The binder covered a mostly helical surface of an LTXXQ motif family protein from Flavobacterium. One stretch of this surface offered polar and charged side chains, while a neighboring helix ran into a short loop with backbone groups available for hydrogen bonding.

The target sequence was: MKKILAIFTFMLAFSLSAQAQDKKVSPESKGRQEAVELVDYLKLNSSDLENFSKLFQYKHEMMADPNLSAERKKEVSVIMERKIEGTLEPAQMEKLRANKALLEKLTH

The binder, a nanobody, started as: DVQLQASGGGSVQAGGSLRLSCVASQNVSSFDTMGWYRQVPGSQRERVALIWFGSTYYAGSVEGRFTISRDNAKNSIYLQMNNLKPEDSAVYYCRAVGYDLYWGQGTQVTVSS

Here is the predicted structure of the unmutated complex.
Amino acid sequence: MKKILAIFTFMLAFSLSAQAQDKKVSPESKGRQEAVELVDYLKLNSSDLENFSKLFQYKHEMMADPNLSAERKKEVSVIMERKIEGTLEPAQMEKLRANKALLEKLTH
Amino acid sequence: DVQLQASGGGSVQAGGSLRLSCVASQNVSSFDTMGWYRQVPGSQRERVALIWFGSTYYAGSVEGRFTISRDNAKNSIYLQMNNLKPEDSAVYYCRAVGYDLYWGQGTQVTVSS
């Protein structure tokens, strides 16, 4: 049974009212989901999960700006790839680049 | 055209300590990620310690023994390495992430048993 979970729970995405739909699609939630995918793919640790969650949250916060031009979004994507690469080992980044779909998701 | 110069490597006996330094040619506050990697011959570089997003990462094999720090006034980062073990022997590289990606030259650490 739900208590006050409507404030912070993600489980209601399928039966969303207008106010509830944001938990599944918030920059924080999207960033965490992407960090989980990366950590699972590269077998990273819990410290990486927390740090990549923050990185991807900031990406989504920047991308959500309605005034952000298409050119600026492209610059953000380039910067995101550099930030990911700079925090991984070279072998890990090589493995990530071989998964083009995941890399595209994490940088856009 | 950022240059990173690493120093402080050397030879020590197991249980000893070393402090690595990495000096940047530009303001280190412009880098959102800096840290140390190491490489043993025949292997790729592995992460040792990073500072990013106001927090730190340590490889499990060094946690509790190594400490990374940043001194913006000296444009430097440091790696304090305590209770060194033979398996810590490697070439250590500093790394910076800003607008571009940068590597320093390596400094050799050799720990004898």
């Amino acid at each position: 049974m739900k208590k006050i979970l409507a404030i912070f729970t993600f489980m209601l995405a399928f039966s969303l009212s207008a106010q509830a739909q944001d938990k599944k699609v918030s920059p924080e939630s999207k960033g965490r989901q992407e960090a989980v995918e990366l950590v699972d793919y590269l077998k990273l640790n819990s410290s990486d999960l927390e740090n990549f969650s923050k990185l991807f949250q900031y990406k989504h916060e920047m991308m959500a700006d309605p005034n952000l031009s298409a050119e600026r979004k492209k610059e953000v994507s380039v910067i995101m790839e550099r930030k990911i690469e700079g925090t991984l080992e070279p072998a890990q980044m090589e493995k990530l680049r071989a998964n083009k779909a995941l890399l595209e998701k994490l940088t856009h | 055209d950022v240059q990173l110069q690493a120093s402080g490597g050397g030879s020590v006996q197991a249980g000893g300590s070393l402090r690595l330094s990495c000096v940047a040619s530009q303001n280190v506050s412009s880098f959102d990620t800096m840290g140390w990697y190491r490489q043993v011959p025949g292997s790729q570089r592995e992460r040792v310690a990073l500072i990013w997003f106001g927090s730190t990462y340590y490889a499990g094999s060094v946690e509790g023994r190594f400490t990374i720090s940043r001194d913006n006034a000296k444009n430097s980062i440091y790696l304090q390495m305590n209770n060194l073990k033979p398996e810590d022997s490697a070439v250590y590289y500093c790394r910076a992430v800003g607008y571009d990606l940068y590597w320093g030259q390596g400094t050799q650490v050799t720990v004898s048993s």

All structures and outcomes described here are a structural model's predictions, plausible but untested by experiment. Numbering is sequential along each chain rather than by an antibody scheme, and residues belong to the binder unless assigned to the target.

At the start, CDR2 lay against target D48 through L55, CDR1 and CDR3 met target R82 through T87, and framework residues held the following loop. Each mutant was made from, and compared with, the best design so far, called the baseline.

The first mutant, R95Q+Y99E, altered CDR3, where R95 grazed target E85 and G86 and the Y99 backbone hydrogen-bonded to target R82. Predicted binding was weaker. Q95 bonded to the backbone of target G86 and E99 formed a salt bridge with target R72, but L101 lost its packing against target R82. The new polar contacts apparently did not repay what was given up.

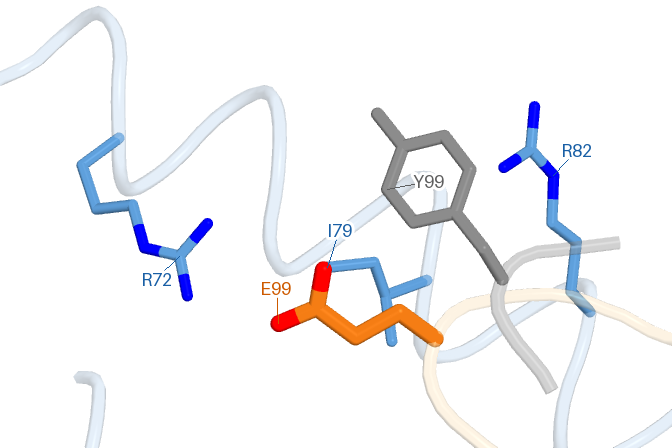
Y99E is shown near target R72, I79 and R82, with the old side chain gray, the new one orange and target residues blue. Dashes in these pictures mark polar contacts in a single prediction; a bond that most other predictions lack is treated as absent in the text.

In T33I+Y57W, the old threonine had rested on target T87 and the tyrosine on target D48. The pair was predicted to stabilize the complex and became the baseline. I33 kept the threonine's contact, while W57 added packing on target S47 and hydrogen bonds to target N45 and D48. Fuller engagement of this polar patch may have helped, though neither swap was tested alone.

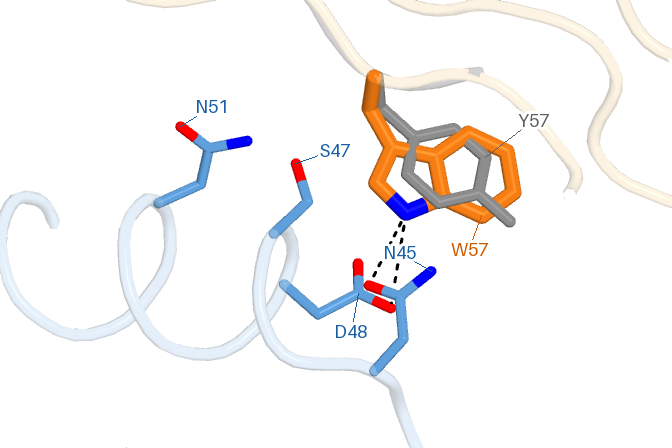
Y57W is shown with target N45, S47, D48 and N51.

S55E+Y99D replaced a serine that skimmed target N51 and K54 and the tyrosine whose backbone bonded to target R82. Predicted binding was about the same, so the baseline stood. D99 preserved the backbone bond and E55 paired with target K54. Exposed salt bridges often gain little, because both charges must shed water.

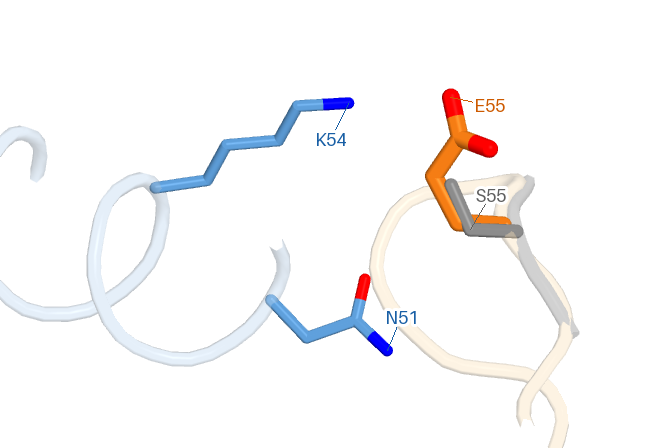
S55E appears beside target N51 and K54.

F53W+D100Y changed a ring lying on target L55 and an acid paired with target R82. By the model, this mutant was about as likely to bind, and it was not kept. W53 found no lasting partner, while Y100 leaned on target R82, suggesting that neither original contact was indispensable.

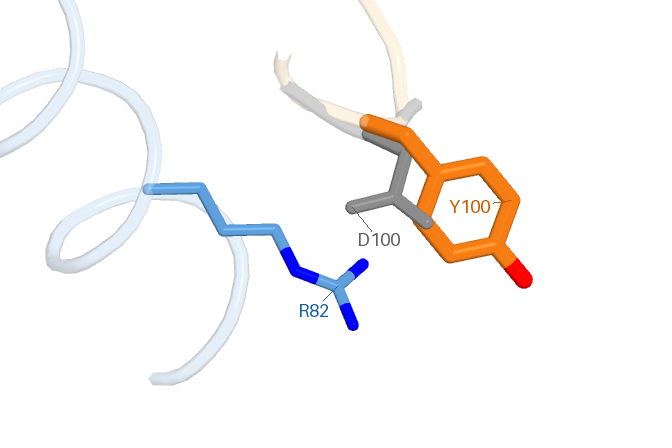
D100Y is drawn with target R82.

Before L50G+R95T, the leucine sat against target T87 and the arginine, in this baseline, hydrogen-bonded to the backbone of target E85. Predicted binding was far weaker. G50 made no stable contact, and T95 only brushed target G86. Shortening both probably left a gap and put the target backbone out of reach.

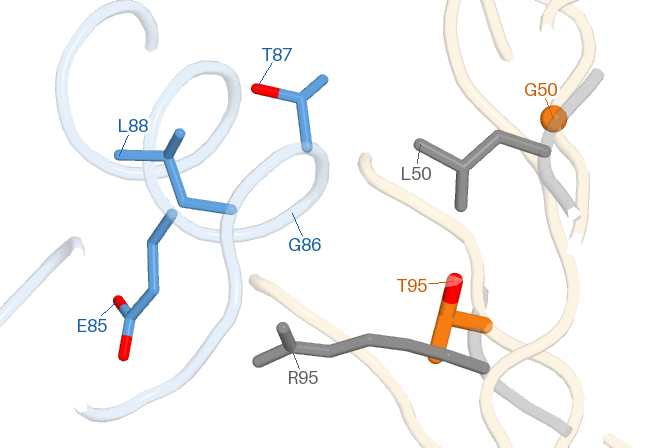
L50G+R95T is shown with target E85, G86, T87 and L88.

V97I+Y99D exchanged a valine fitted against target K83 and G86, along with the tyrosine bonded through its backbone to target R82. The swaps were predicted to destabilize the complex greatly. Both positions kept their partners, so the contacts did not explain the loss. Since Y99D had been tolerated alongside S55E, the extra bulk of isoleucine was the likelier cause.

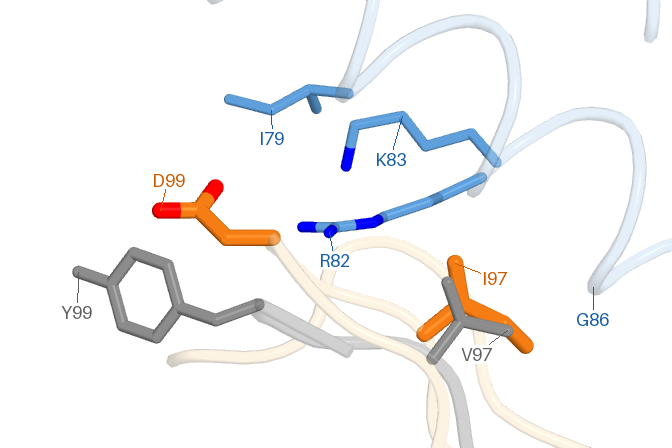
V97I+Y99D appears with target I79, R82, K83 and G86.

W57Q+V97S replaced the tryptophan bonded to target N45 and D48 and the valine on target K83 and G86. Predicted binding hardly changed, and the baseline remained. Q57 hydrogen-bonded to target D48 and N51, while S97 made only glancing contacts. Position 57 seemed not to require a ring, and position 97 seemed to tolerate shrinking better than growing.

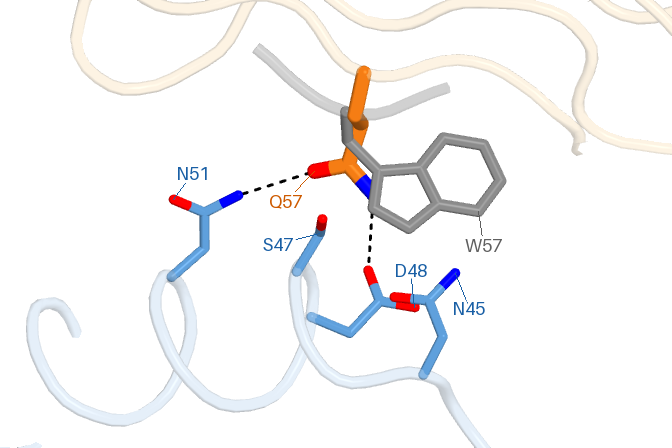
W57Q is drawn with target N45, S47, D48 and N51.

In W52F+S55D, the tryptophan had covered target N51, F52 and T87, and the serine had grazed target N51 and K54. The predicted stability of the complex was similar, and neither swap was retained. The binder's new F52 touched target N51, L55 and T87, so a smaller ring appeared sufficient. D55 formed a salt bridge to target K54, again without evident benefit.

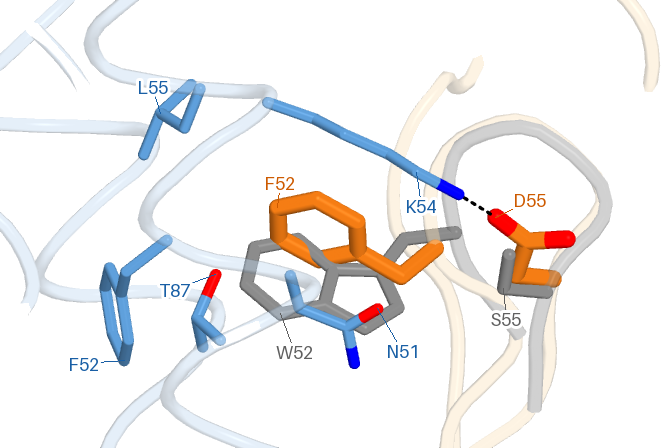
W52F+S55D is shown with target N51, F52, K54, L55 and T87.

W52M+W57Y removed both CDR2 tryptophans, one lying on target N51, F52 and T87, the other bonded to target N45 and D48. The model found binding about equally likely, leaving the baseline in place. M52 still reached target N51 and T87, whereas Y57 merely rested on target D48. A new bond from the T56 backbone to target N51 may have offset the losses.

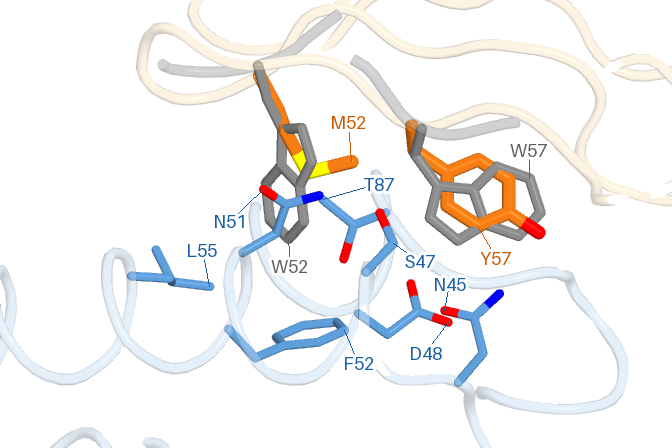
W52M+W57Y appears with target residues including N45, D48, N51 and T87.

T56I+V97T changed a threonine at the fringe of target S47 and N51 and the valine against target K83 and G86. This mutant was more likely to bind, by the model, and became the baseline. I56 had no persistent contact, T97 sat on target G86, and I33 shifted from target T87 to target K83 and G86. The gain may have come from resettling of the interface, since neither new side chain added a partner.

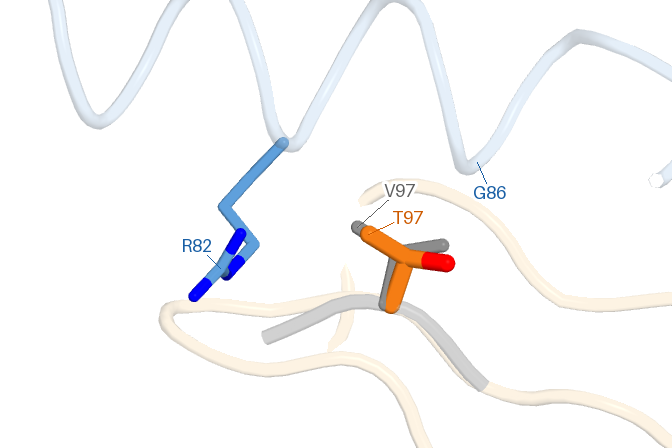
V97T is shown near target R82 and G86, with the old binder laid onto the new pose.

F31Y+F53Y added hydroxyls to two rings: F31 had no regular partner, and F53 now lay on target L55 and K83. Predicted binding weakened. Y31 remained unengaged, Y53 only skimmed target K83, and W52 lost a hydrogen bond to target T87. A more polar ring at 53 may have suited the target's leucine poorly.

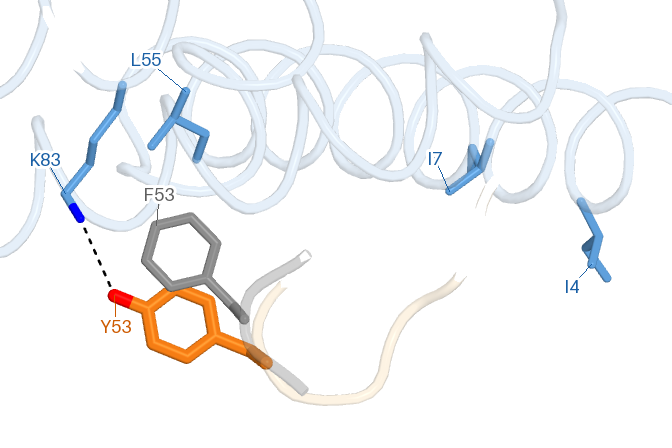
F53Y is drawn with target I4, I7, L55 and K83.

R95E+T97A replaced an arginine that by now bonded to the backbone of target E85, G86 and L88, and the threonine on target G86. By the model, the mutant was far less likely to bind. It could not be placed reliably on the target, so no new contacts could be read. Charge reversal was a plausible cause, because glutamate cannot donate hydrogen bonds to backbone carbonyls and could repel target E85.

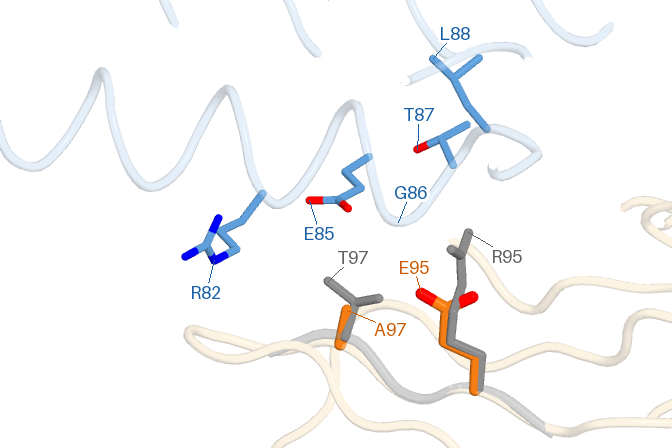
R95E+T97A is overlaid on the baseline pose beside target R82 and E85 through L88.

In G98E+Y99W, the glycine backbone had bonded to target K83 and the tyrosine had leaned on target I79. Predicted binding was essentially unchanged, and the baseline was kept. Both contacts survived, probably because a backbone bond can accommodate different side chains and either ring could cover the isoleucine.

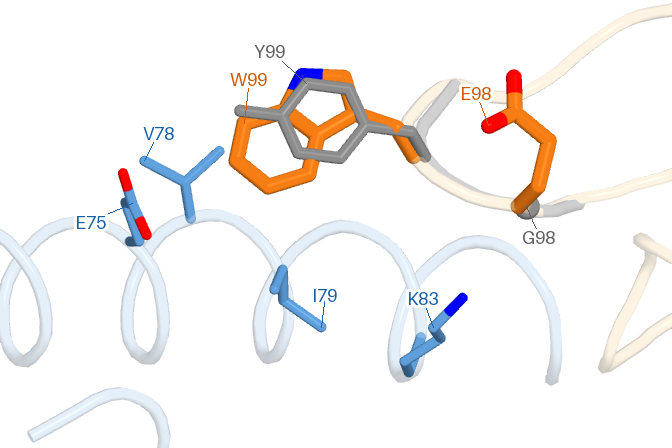
G98E+Y99W appears with target E75, V78, I79 and K83.

W52F+Y99R exchanged the tryptophan, now spanning target N51, K54 and L55 and hydrogen-bonded to target T87, and the tyrosine on target I79. The pair was predicted to destabilize the complex. F52 touched only target N51 and T87. R99 left target I79 and made a backbone bond to target R82, while R95 and G98 each lost a bond. A positive charge near target R82 and K83 may have unsettled CDR3.

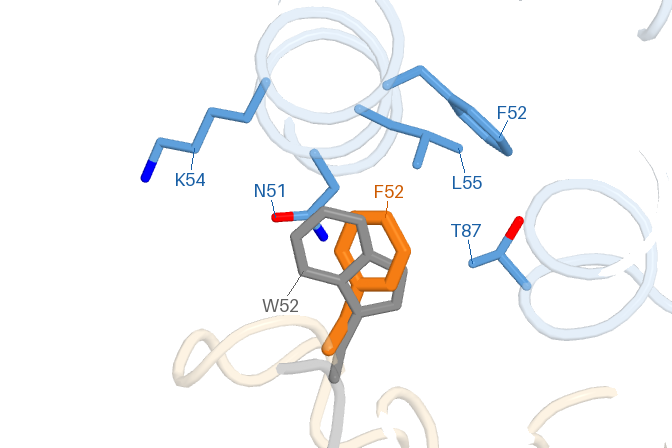
W52F is shown with target N51, F52, K54, L55 and T87.

W52F+W57Q replaced the same tryptophan, on target N51, K54, L55 and T87, and W57, now bonded only to target S47. Predicted binding was stronger, and both swaps entered the baseline. F52 lay on target N51 and T87, while Q57 hydrogen-bonded to target N45 and D48. A flexible amide plausibly suited that polar patch, although neither swap had brought a gain in earlier pairings.

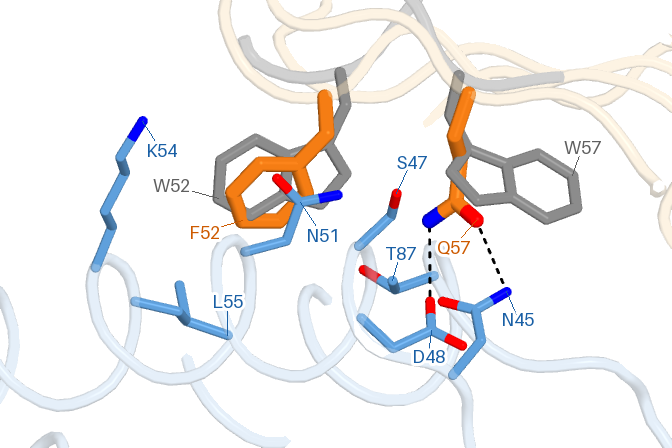
W52F+W57Q is drawn with target residues including N45, S47, D48, N51 and T87.

I33Y+F52Y put tyrosines in place of the isoleucine on target K83 and the phenylalanine on target N51 and T87. A large destabilization of the complex was predicted. Y33 spread across target K83, G86 and T87, but Y52 lost target T87, and G98 and Y99 lost their backbone bonds. The rings may have competed for space around the target's threonine.

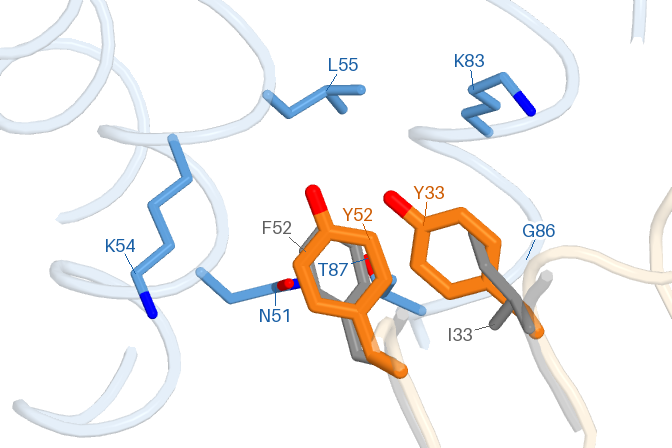
I33Y+F52Y is shown near target N51, K83, G86 and T87, with the old binder laid onto the new pose.

Before L50R+Y99F, the leucine touched target T87, and the tyrosine met target I79 and, through its backbone, target R82. The model rated this mutant less likely to bind. R50 paired with target D48 and bonded to the backbone of target T87, but R47 lost its own salt bridge to target D48. F99 kept only target I79. The new arginine seemed to displace an existing interaction.

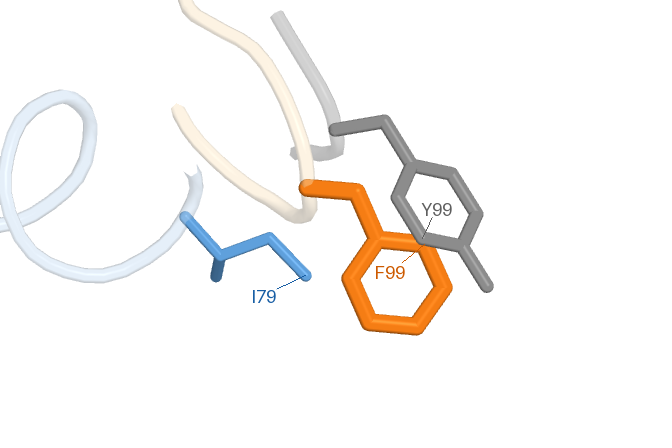
Y99F appears beside target I79.

F52W+Q57Y restored two starting residues, replacing the ring on target N51 and T87 and the amide bonded to target N45 and D48. The result was weaker predicted binding. W52 regained its broader footprint, while Y57 bonded to target N51 instead. The added packing apparently could not make up for the glutamine's hydrogen bonds.

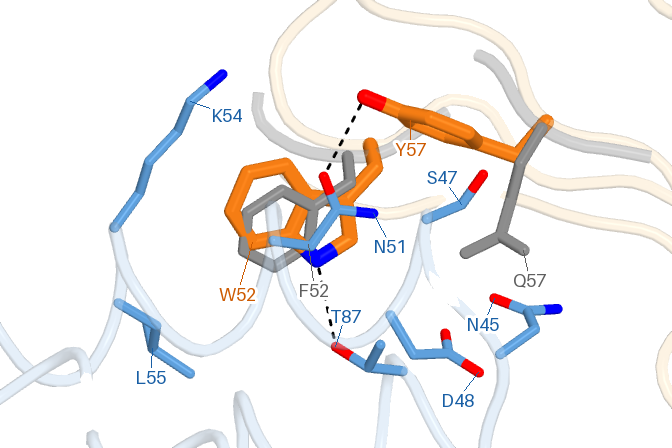
F52W+Q57Y is drawn with target residues including N45, D48, N51, L55 and T87.

The best design therefore carried T33I+W52F+T56I+Y57Q+V97T. Its interface was modelled with confidence, and its predicted binding was far stronger than that of the starting nanobody.

Its sequence was: DVQLQASGGGSVQAGGSLRLSCVASQNVSSFDIMGWYRQVPGSQRERVALIFFGSIQYAGSVEGRFTISRDNAKNSIYLQMNNLKPEDSAVYYCRATGYDLYWGQGTQVTVSS

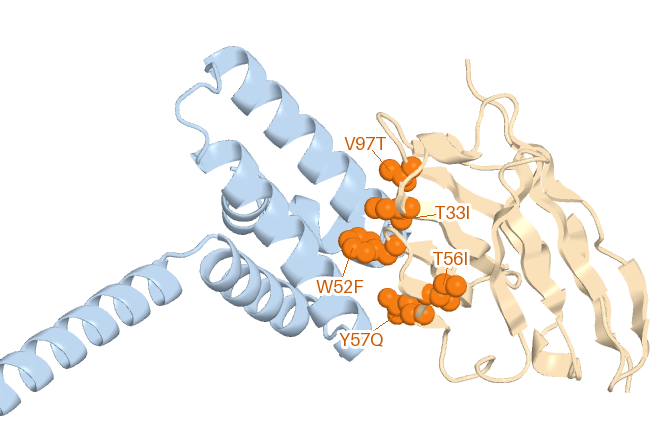
The whole final complex is shown with the target pale blue, the binder pale orange and side chains that differ from the start as orange spheres.

Overall, the predictions favored a binder that gripped the backbone of target E85 through E89 with hydrogen bonds from Y37, R47 and R95. Around these lay salt bridges from D32, R47 and D100 to target K83, D48 and R82, respectively, though the last appeared replaceable, and D32, Y37 and R47 were never varied. Nonpolar side chains were favored at I33, L50 and F52, beside target K83 and T87, with glutamine at 57 for target N45 and D48, a compact residue at 97 over target G86, and a ring at 99 on target I79.

Because swaps came in pairs, these individual preferences remained inferences. The predictions argued against replacing R95, putting glycine or arginine at 50, enlarging 97, or placing tyrosines at both 33 and 52, and they showed no clear reward for extra salt bridges at the edge of the site.